Designing a nanobody against a bacterial Rieske protein

The target, a bacterial Rieske domain-containing protein: MSDWILIDCDLDDLQLNGKVLKFKNKTIALFKDDKNLMAFGNRCPHRGGSIGNGTLKNGIISCPWHNWKFDSKTGKAIENEIHCLKTYPIEKRNDGVYIKLK

The starting nanobody, numbered sequentially along its chain: QVQLVESGGGLVQAGGSLRLSCAASGYISSIYEMGWFRQAPGKEREGVAAMRLSDGSTLYADSVKGRFTISRDKGKNTVYLQMDSLKPEDTATYYCAALVELEDGGVILQWGQGTQVTVSS

A model of the two together, with the target as the first chain:
Amino acid sequence: MSDWILIDCDLDDLQLNGKVLKFKNKTIALFKDDKNLMAFGNRCPHRGGSIGNGTLKNGIISCPWHNWKFDSKTGKAIENEIHCLKTYPIEKRNDGVYIKLK
Amino acid sequence: QVQLVESGGGLVQAGGSLRLSCAASGYISSIYEMGWFRQAPGKEREGVAAMRLSDGSTLYADSVKGRFTISRDKGKNTVYLQMDSLKPEDTATYYCAALVELEDGGVILQWGQGTQVTVSS
């Protein structure tokens, strides 16, 4: 069985806000800047916020309500680098965009 | 599944007050935080106030601190937003939102339909 799963959603409406994807028992925050797709665990390590309902601006992800900020390249919290969003690989293929959850 | 229903929006003059209500139904035991966002036309949706249901702790946006108060109904999953000293810049659609923990530890933010608040000068 493949560890890679097809992302079955419209990626063209990713803008400032992210999107929350649900795969079986996981929730994933998906963001896009210019040409890069990025995937993170959706639960914020601060207070459990939904990261994918936040924003991506100038390389910084902001968690809604609680306003913790994360570096979009590394997932590390700006104010406390000990905390980091889990990242997930994304792979563009001829038949779509895939994510690796393991 | 969680459903959120807002009420209490309307038209009010500057300096006036409104009280918004949000009732949660469905799988309410999965909700651990409830609160309010708002969005004016052409602006980003912004957090206004939130309450952690386990301990009642609250969080407010700087722009509303001291004027707005979030509270809850004991024994029911209903939160309120008391809005005092309203200003024209508070005009927005106000959305109730709830942080919901899924059985497997995932999290989603569930939204209400929104209620309009208009503050005239």

All structures and outcomes here were predicted by a model, and none was measured.

The first candidate changed the nanobody's methionine 34 to tyrosine and glycine 35 to histidine in CDR1, and aspartate 104 to tyrosine in CDR3. Met34 and Gly35 had grazed the target's Trp65, while Asp104 hydrogen-bonded to the backbone of target Asn25. Predicted affinity fell sharply, so the starting design remained the incumbent. The model could not place the candidate reliably, perhaps because the new rings crowded the loops.

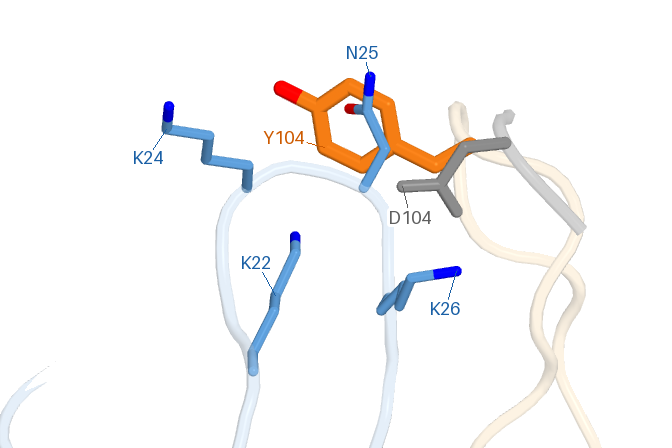
Aspartate 104 to tyrosine, overlaid on the earlier pose near target Lys22, Lys24, Asn25 and Lys26, with the old side chain gray, the new one orange and the target blue. Throughout, dashed lines are the polar contacts of just the one model drawn; a bond that most other predictions lack is treated as absent in the text.

Next came glycine 105 to aspartate and leucine 109 to threonine, both in CDR3. Gly105 had made a backbone hydrogen bond to target Arg43, and Leu109 lay against target Asn53 and Trp65. This candidate was more likely to bind, by the model, and became the incumbent. Thr109 hydrogen-bonded to both neighbors while still packing on Trp65, suggesting that a small hydroxyl side chain suited this partly polar spot. Asp105 only brushed Arg43, and the nanobody's Trp36 and Ala49 lost their backbone bonds to Trp65.

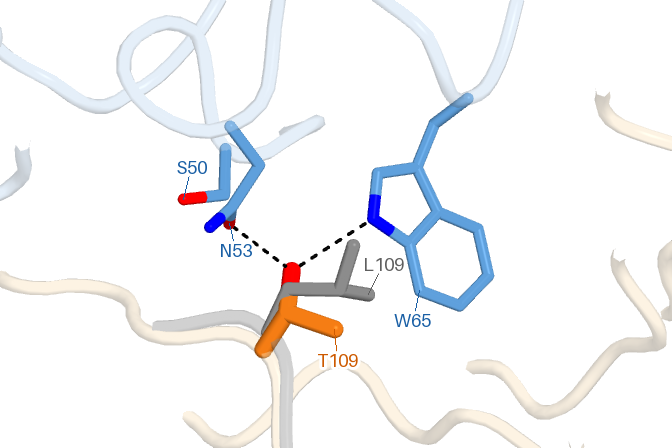
Leucine 109 to threonine, with target Ser50, Asn53 and Trp65.

The third candidate took leucine 59 to tyrosine in CDR2, valine 107 to histidine in CDR3, and threonine 109 to phenylalanine. On the target, Leu59 had touched His66, Val107 had packed on Asn42 and Arg43 with backbone bonds to Thr27 and Asn42, and Thr109 had bonded to Asn53 and Trp65. Binding became far less likely, by the model. No dependable pose emerged, though phenylalanine necessarily gave up the threonine's hydroxyl.

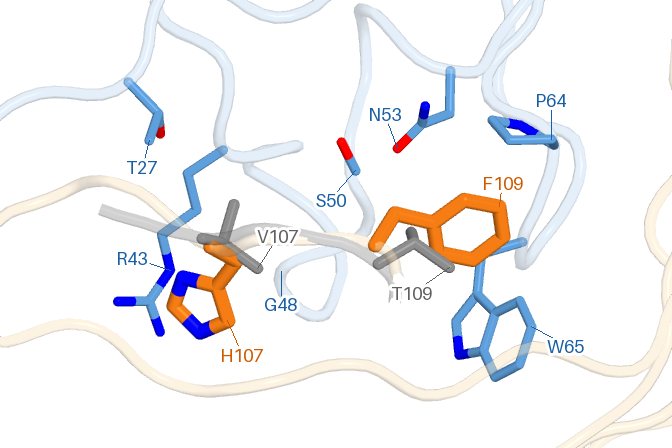
Valine 107 to histidine and threonine 109 to phenylalanine, near target Thr27, Arg43, Asn53 and Trp65.

Valine 107 to histidine returned alongside aspartate 105 to tryptophan, replacing two residues that met the target's Arg43, the aspartate only faintly. Predicted affinity dropped steeply, again without a credible pose. Histidine was common to both setbacks and may have been too bulky where the nanobody's backbone ran close to the target, but it was never tested alone.

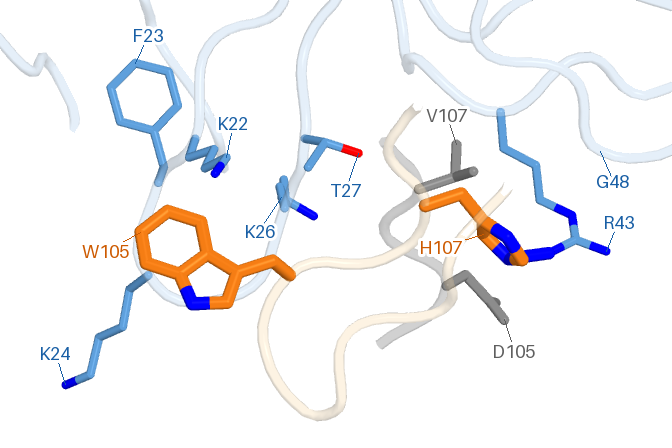
Valine 107 to histidine and aspartate 105 to tryptophan, near target Lys26, Thr27 and Arg43.

Another candidate paired alanine 50 to phenylalanine in CDR2 with leucine 99 to tyrosine in CDR3. Both old residues rested on the target's Trp65, and Leu99 also covered target Gly49 and Ser50. The model rated binding much less likely and could not settle on a pose. The added rings plausibly filled space that Trp65 needed.

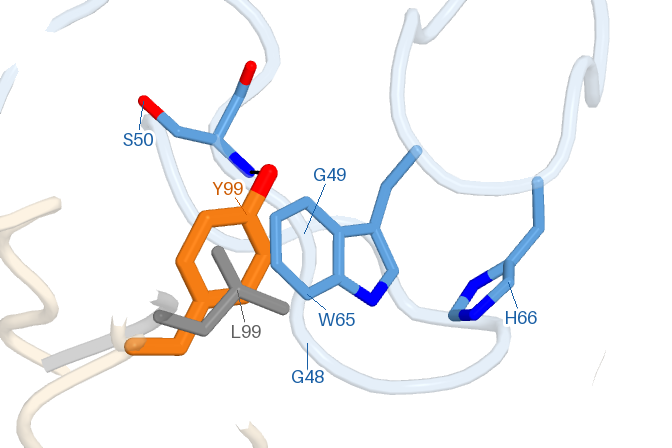
Leucine 99 to tyrosine, with target Gly49, Ser50 and Trp65.

Tyrosine 32 to methionine in CDR1 came with leucine 59 to isoleucine and valine 107 to threonine. Tyr32 had packed on target Gly48 and hydrogen-bonded to its backbone, Leu59 met target His66, and Val107 lay on target Asn42 and Arg43. The result was a large decrease in predicted affinity. Ile59 kept its contact, and Thr107 kept its backbone bonds but stopped packing on Asn42. Met32, lacking a hydroxyl, barely reached Gly48, which may have been the costlier loss.

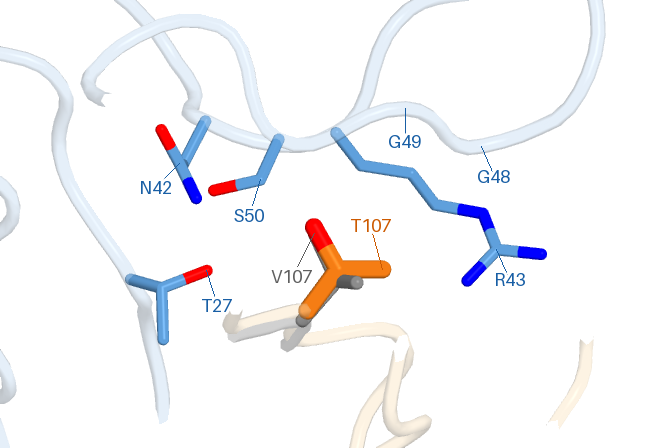
Valine 107 to threonine, with target Thr27, Asn42 and Arg43.

The seventh candidate combined glutamate 33 to glutamine in CDR1 with leucine 99 to histidine. Glu33 had hydrogen-bonded to target His66 and, like Leu99, packed on target Trp65. By the model, it was far less likely to bind. With no trustworthy pose, either the lost charge or the polar ring replacing leucine could have been responsible.

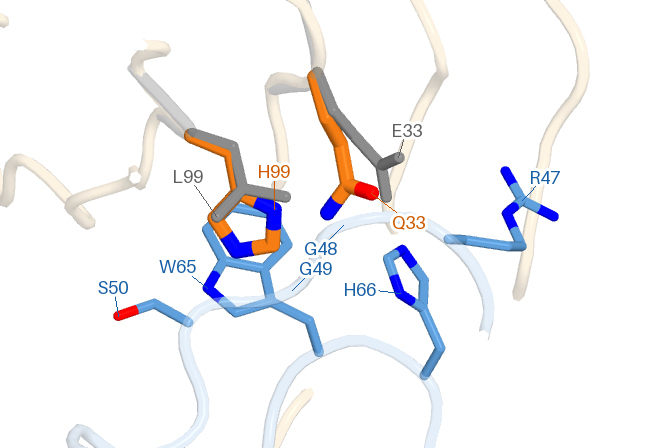
Glutamate 33 to glutamine and leucine 99 to histidine, overlaid on the earlier pose near target Arg47, Trp65 and His66.

In CDR3, alanine 98 to leucine and glycine 106 to serine altered residues that only skimmed the target, the former at Trp65 and the latter at Asn25, Thr27 and Arg43. Predicted affinity decreased greatly. Ser106 gained a hydrogen bond to the Thr27 backbone, but Leu98 found no lasting contact and the nanobody's Thr109 came off Trp65. New framework contacts suggested a shift in pose that did not repay that loss.

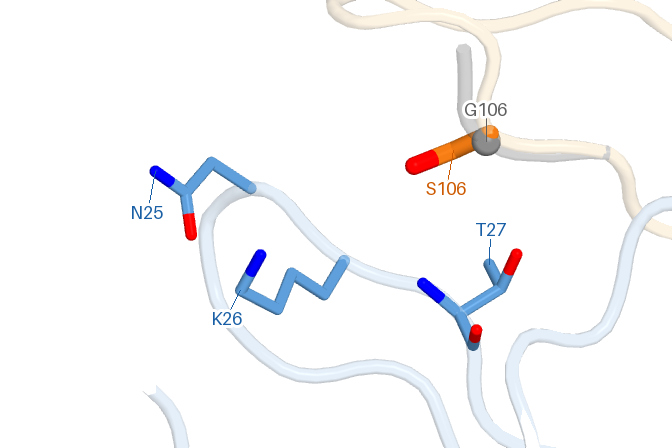
Glycine 106 to serine, with target Asn25, Lys26 and Thr27.

Glutamate 103 to proline, glycine 106 to threonine and threonine 109 to isoleucine followed, all in CDR3. Glu103 had hydrogen-bonded to target Asn25, Gly106 lightly touched the same stretch, and Thr109 bonded to target Asn53 and Trp65. The modelled chance of binding plunged, and the pose was uncertain. Proline and isoleucine both removed hydrogen-bonding side chains, and proline may also have distorted the loop.

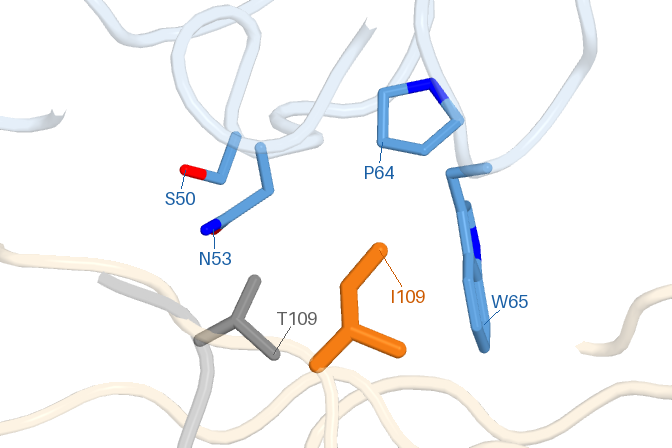
Threonine 109 to isoleucine, with target Asn53, Pro64 and Trp65.

The tenth candidate changed tyrosine 32 to arginine and, in CDR3, leucine 102 to phenylalanine. These had rested on the target's Gly48 and Lys22, respectively. Predicted affinity decreased. Phe102 spread across target Lys22, Lys26 and Thr27, but Arg32 held no stable contact. A positive charge was probably ill suited to a site near the target's Arg43 and Arg47.

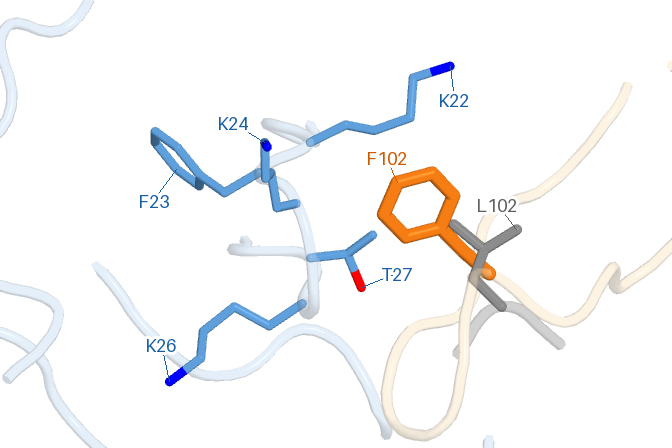
Leucine 102 to phenylalanine, with target Lys22, Lys26 and Thr27.

Tyrosine 32 to aspartate was then tried with alanine 97 to leucine in CDR3, replacing side chains that lay on target Gly48 and Trp65, respectively. Binding was much less likely, by the model, which found no convincing pose. Aspartate may have been too short to stand in for tyrosine, and leucine too large beside Trp65.

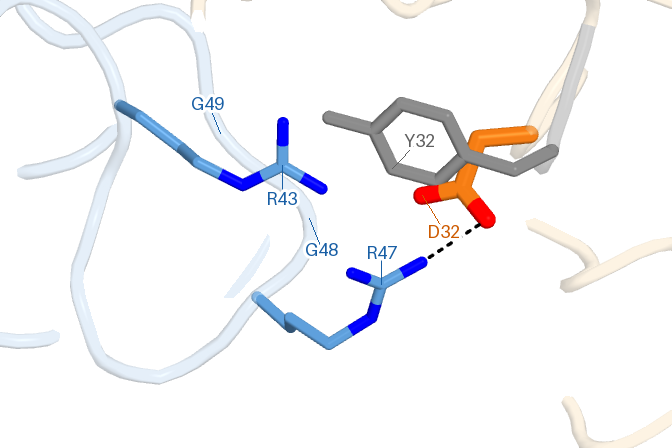
Tyrosine 32 to aspartate, with target Arg43, Arg47 and Gly48.

Next were arginine 52 to alanine in CDR2, glutamate 103 to serine and aspartate 104 to phenylalanine. Arg52 had bonded to the backbone of target Arg47, bringing like charges together, while Glu103 and Asp104 touched target Asn25. Predicted affinity increased, making this the incumbent. Ser103 bonded to the Asn25 backbone, and Phe104 packed on target Arg43 and made a backbone bond to it. The nanobody's Asp105 now formed a salt bridge with target Lys26 and a backbone bond with target Thr27. Relieved repulsion and a better-seated CDR3 could both have contributed.

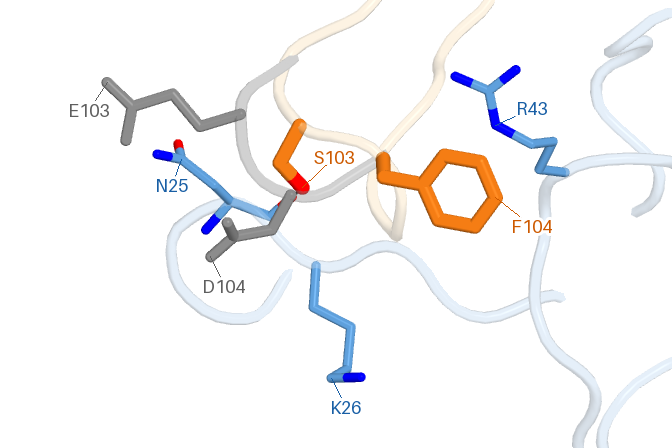
Glutamate 103 to serine and aspartate 104 to phenylalanine, with target Asn25, Lys26 and Arg43.

Leucine 59 to tyrosine reappeared, now with isoleucine 108 to leucine in CDR3. Leu59 had packed on target His66, and Ile108 grazed target Thr27 and Ser50. The model judged binding more likely, and both substitutions were carried forward. Tyr59 reached Trp65 as well as His66, the nanobody's Ser57 and Thr58 gained backbone bonds to target Arg47, and Leu108 stayed peripheral. The broader aromatic contact was the likelier benefit, so the third candidate's decline may have stemmed from its other substitutions.

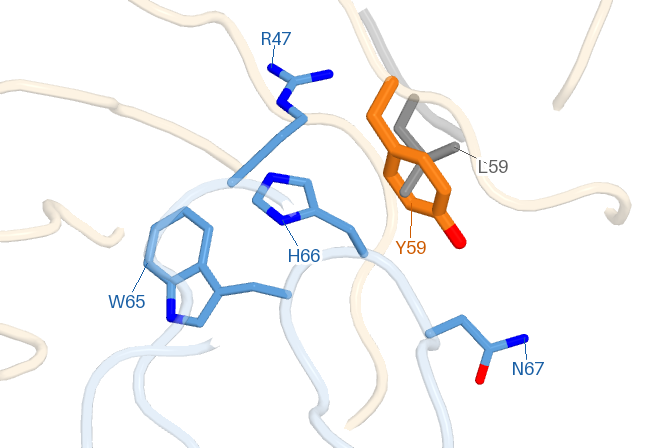
Leucine 59 to tyrosine, with target Arg47, Trp65 and His66.

The following candidate changed tyrosine 32 to threonine and tyrosine 59 to isoleucine, removing the rings on target Gly48 and on target Trp65 and His66. Predicted affinity went down markedly. Thr32 made no consistent contact, Ile59 touched only His66, and the backbone bonds from the nanobody's Ser57 and Thr58 to target Arg47 disappeared. Both replacements apparently lacked the reach of tyrosine.

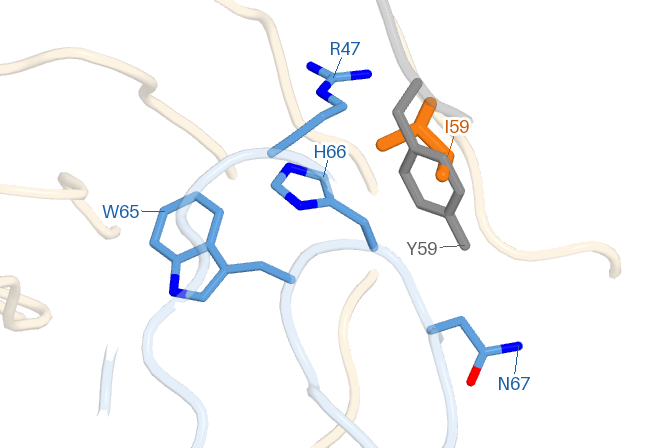
Tyrosine 59 to isoleucine, with target Arg47, Trp65 and His66.

Methionine 34 to leucine was combined with leucine 102 to arginine and leucine 108 to glutamate. Leu102 had packed on target Lys22 and Asn25, while Met34 and Leu108 scarcely met the target. This candidate was less likely to bind, by the model. Leu34 remained marginal and Glu108 formed a salt bridge with Lys22, but Arg102 lost hold of the target, possibly repelled by its lysines.

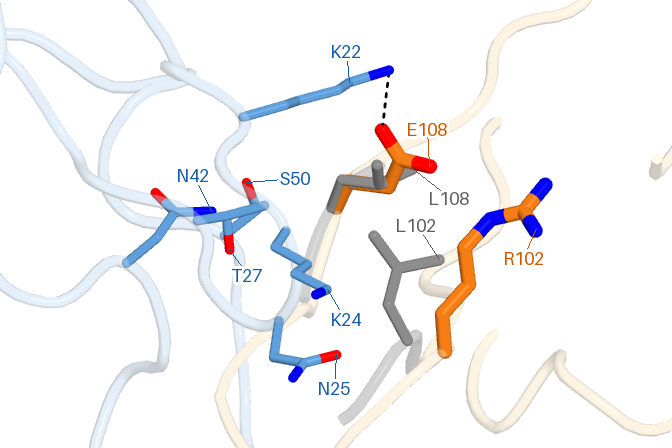
Leucine 102 to arginine and leucine 108 to glutamate, with target Lys22, Lys24 and Asn25.

Phenylalanine 104 to tryptophan and glycine 106 to threonine came next. Phe104 had lain on target Arg43, and Gly106 brushed target Asn25, Lys26 and Thr27. A decrease in predicted affinity followed. Trp104 preserved the Arg43 contacts and Thr106 bonded to the Asn25 and Lys26 backbone, yet the nanobody's Leu102 lost its packing and Ser103 its hydrogen bond. The added bulk may have displaced that part of CDR3.

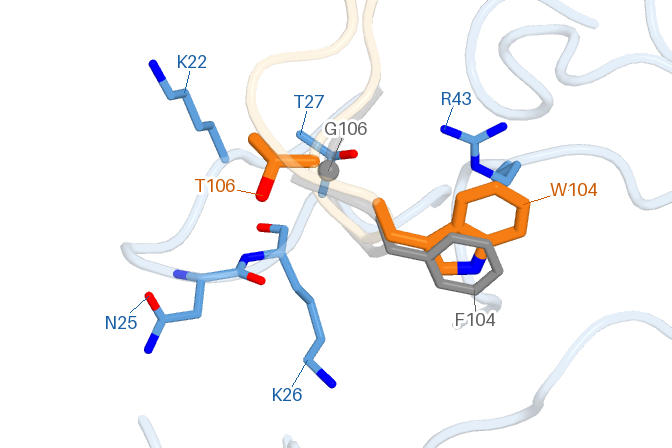
Glycine 106 to threonine and phenylalanine 104 to tryptophan, with target Asn25, Lys26 and Arg43.

Leucine 99 to alanine accompanied phenylalanine 104 to tyrosine. Leu99 had spanned target Gly49, Ser50 and Trp65, and Phe104 sat on target Arg43. The modelled likelihood of binding declined. Tyr104 behaved like phenylalanine, whereas Ala99 reached only Trp65, pointing to lost packing as the probable cost.

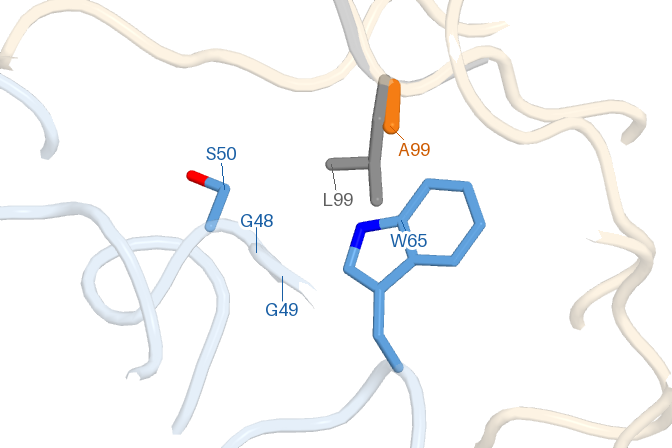
Leucine 99 to alanine, with target Gly49, Ser50 and Trp65.

Another candidate changed serine 57 to alanine in CDR2, leucine 99 to isoleucine and leucine 102 to isoleucine. On the target, Ser57 had made a backbone bond to Arg47, Leu99 covered Gly49, Ser50 and Trp65, and Leu102 met Lys22 and Asn25. Predicted affinity decreased substantially. Ala57 and Ile102 kept those contacts, while Ile99 traded Gly49 and Ser50 for Gly48. Its different branching may have fitted poorly, though the contacts hardly explained so large a drop.

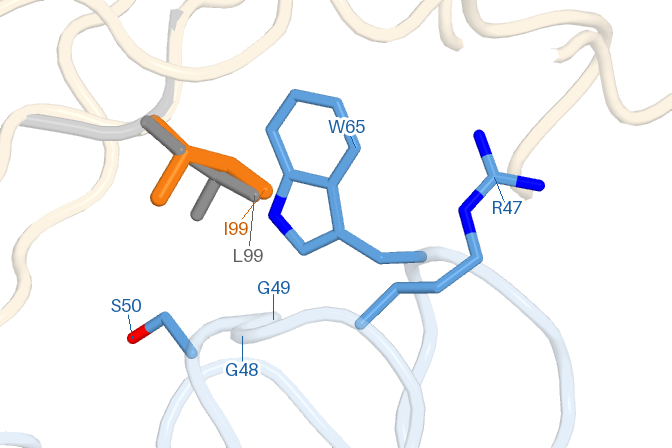
Leucine 99 to isoleucine, with target Gly48, Gly49, Ser50 and Trp65.

The thirteenth candidate was therefore the best overall, with a confidently modelled interface and a far higher predicted likelihood of binding than the start. It carried Ala52, Tyr59, Ser103, Phe104, Asp105, Leu108 and Thr109.

Its sequence: QVQLVESGGGLVQAGGSLRLSCAASGYISSIYEMGWFRQAPGKEREGVAAMALSDGSTYYADSVKGRFTISRDKGKNTVYLQMDSLKPEDTATYYCAALVELSFDGVLTQWGQGTQVTVSS

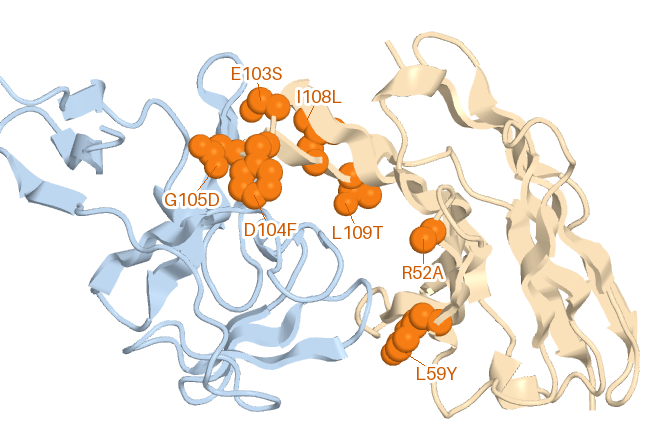
The final complex, with the target pale blue, the nanobody pale orange and side chains that differ from the start as orange spheres.

For this target, the predictions favor a close fit around its Trp65 and His66. On the nanobody, that means small residues at 50 and 97, Phe37 in the framework, tyrosine at 59, leucine at 99 and the hydroxyl of Thr109. They also favor Tyr32 against the target's Gly48, since every candidate that replaced it lost ground.

Along CDR3, the model prefers leucine at 102 against target Lys22, phenylalanine at 104 on target Arg43, glycine at 106, and valine at 107 with its backbone bonded to target Thr27 and Asn42. Acidic side chains suit the target's positive charges: the nanobody's Glu33, Glu44, Glu101 and Asp105 paired with target Arg47, Lys57, Arg43 and Lys26, respectively.

The predictions argue against arginine at nanobody positions 32, 52 and 102, rings at 50, 99 and 107, and new contacts gained at the expense of established ones. Because substitutions always came in groups, each of these preferences remains an inference.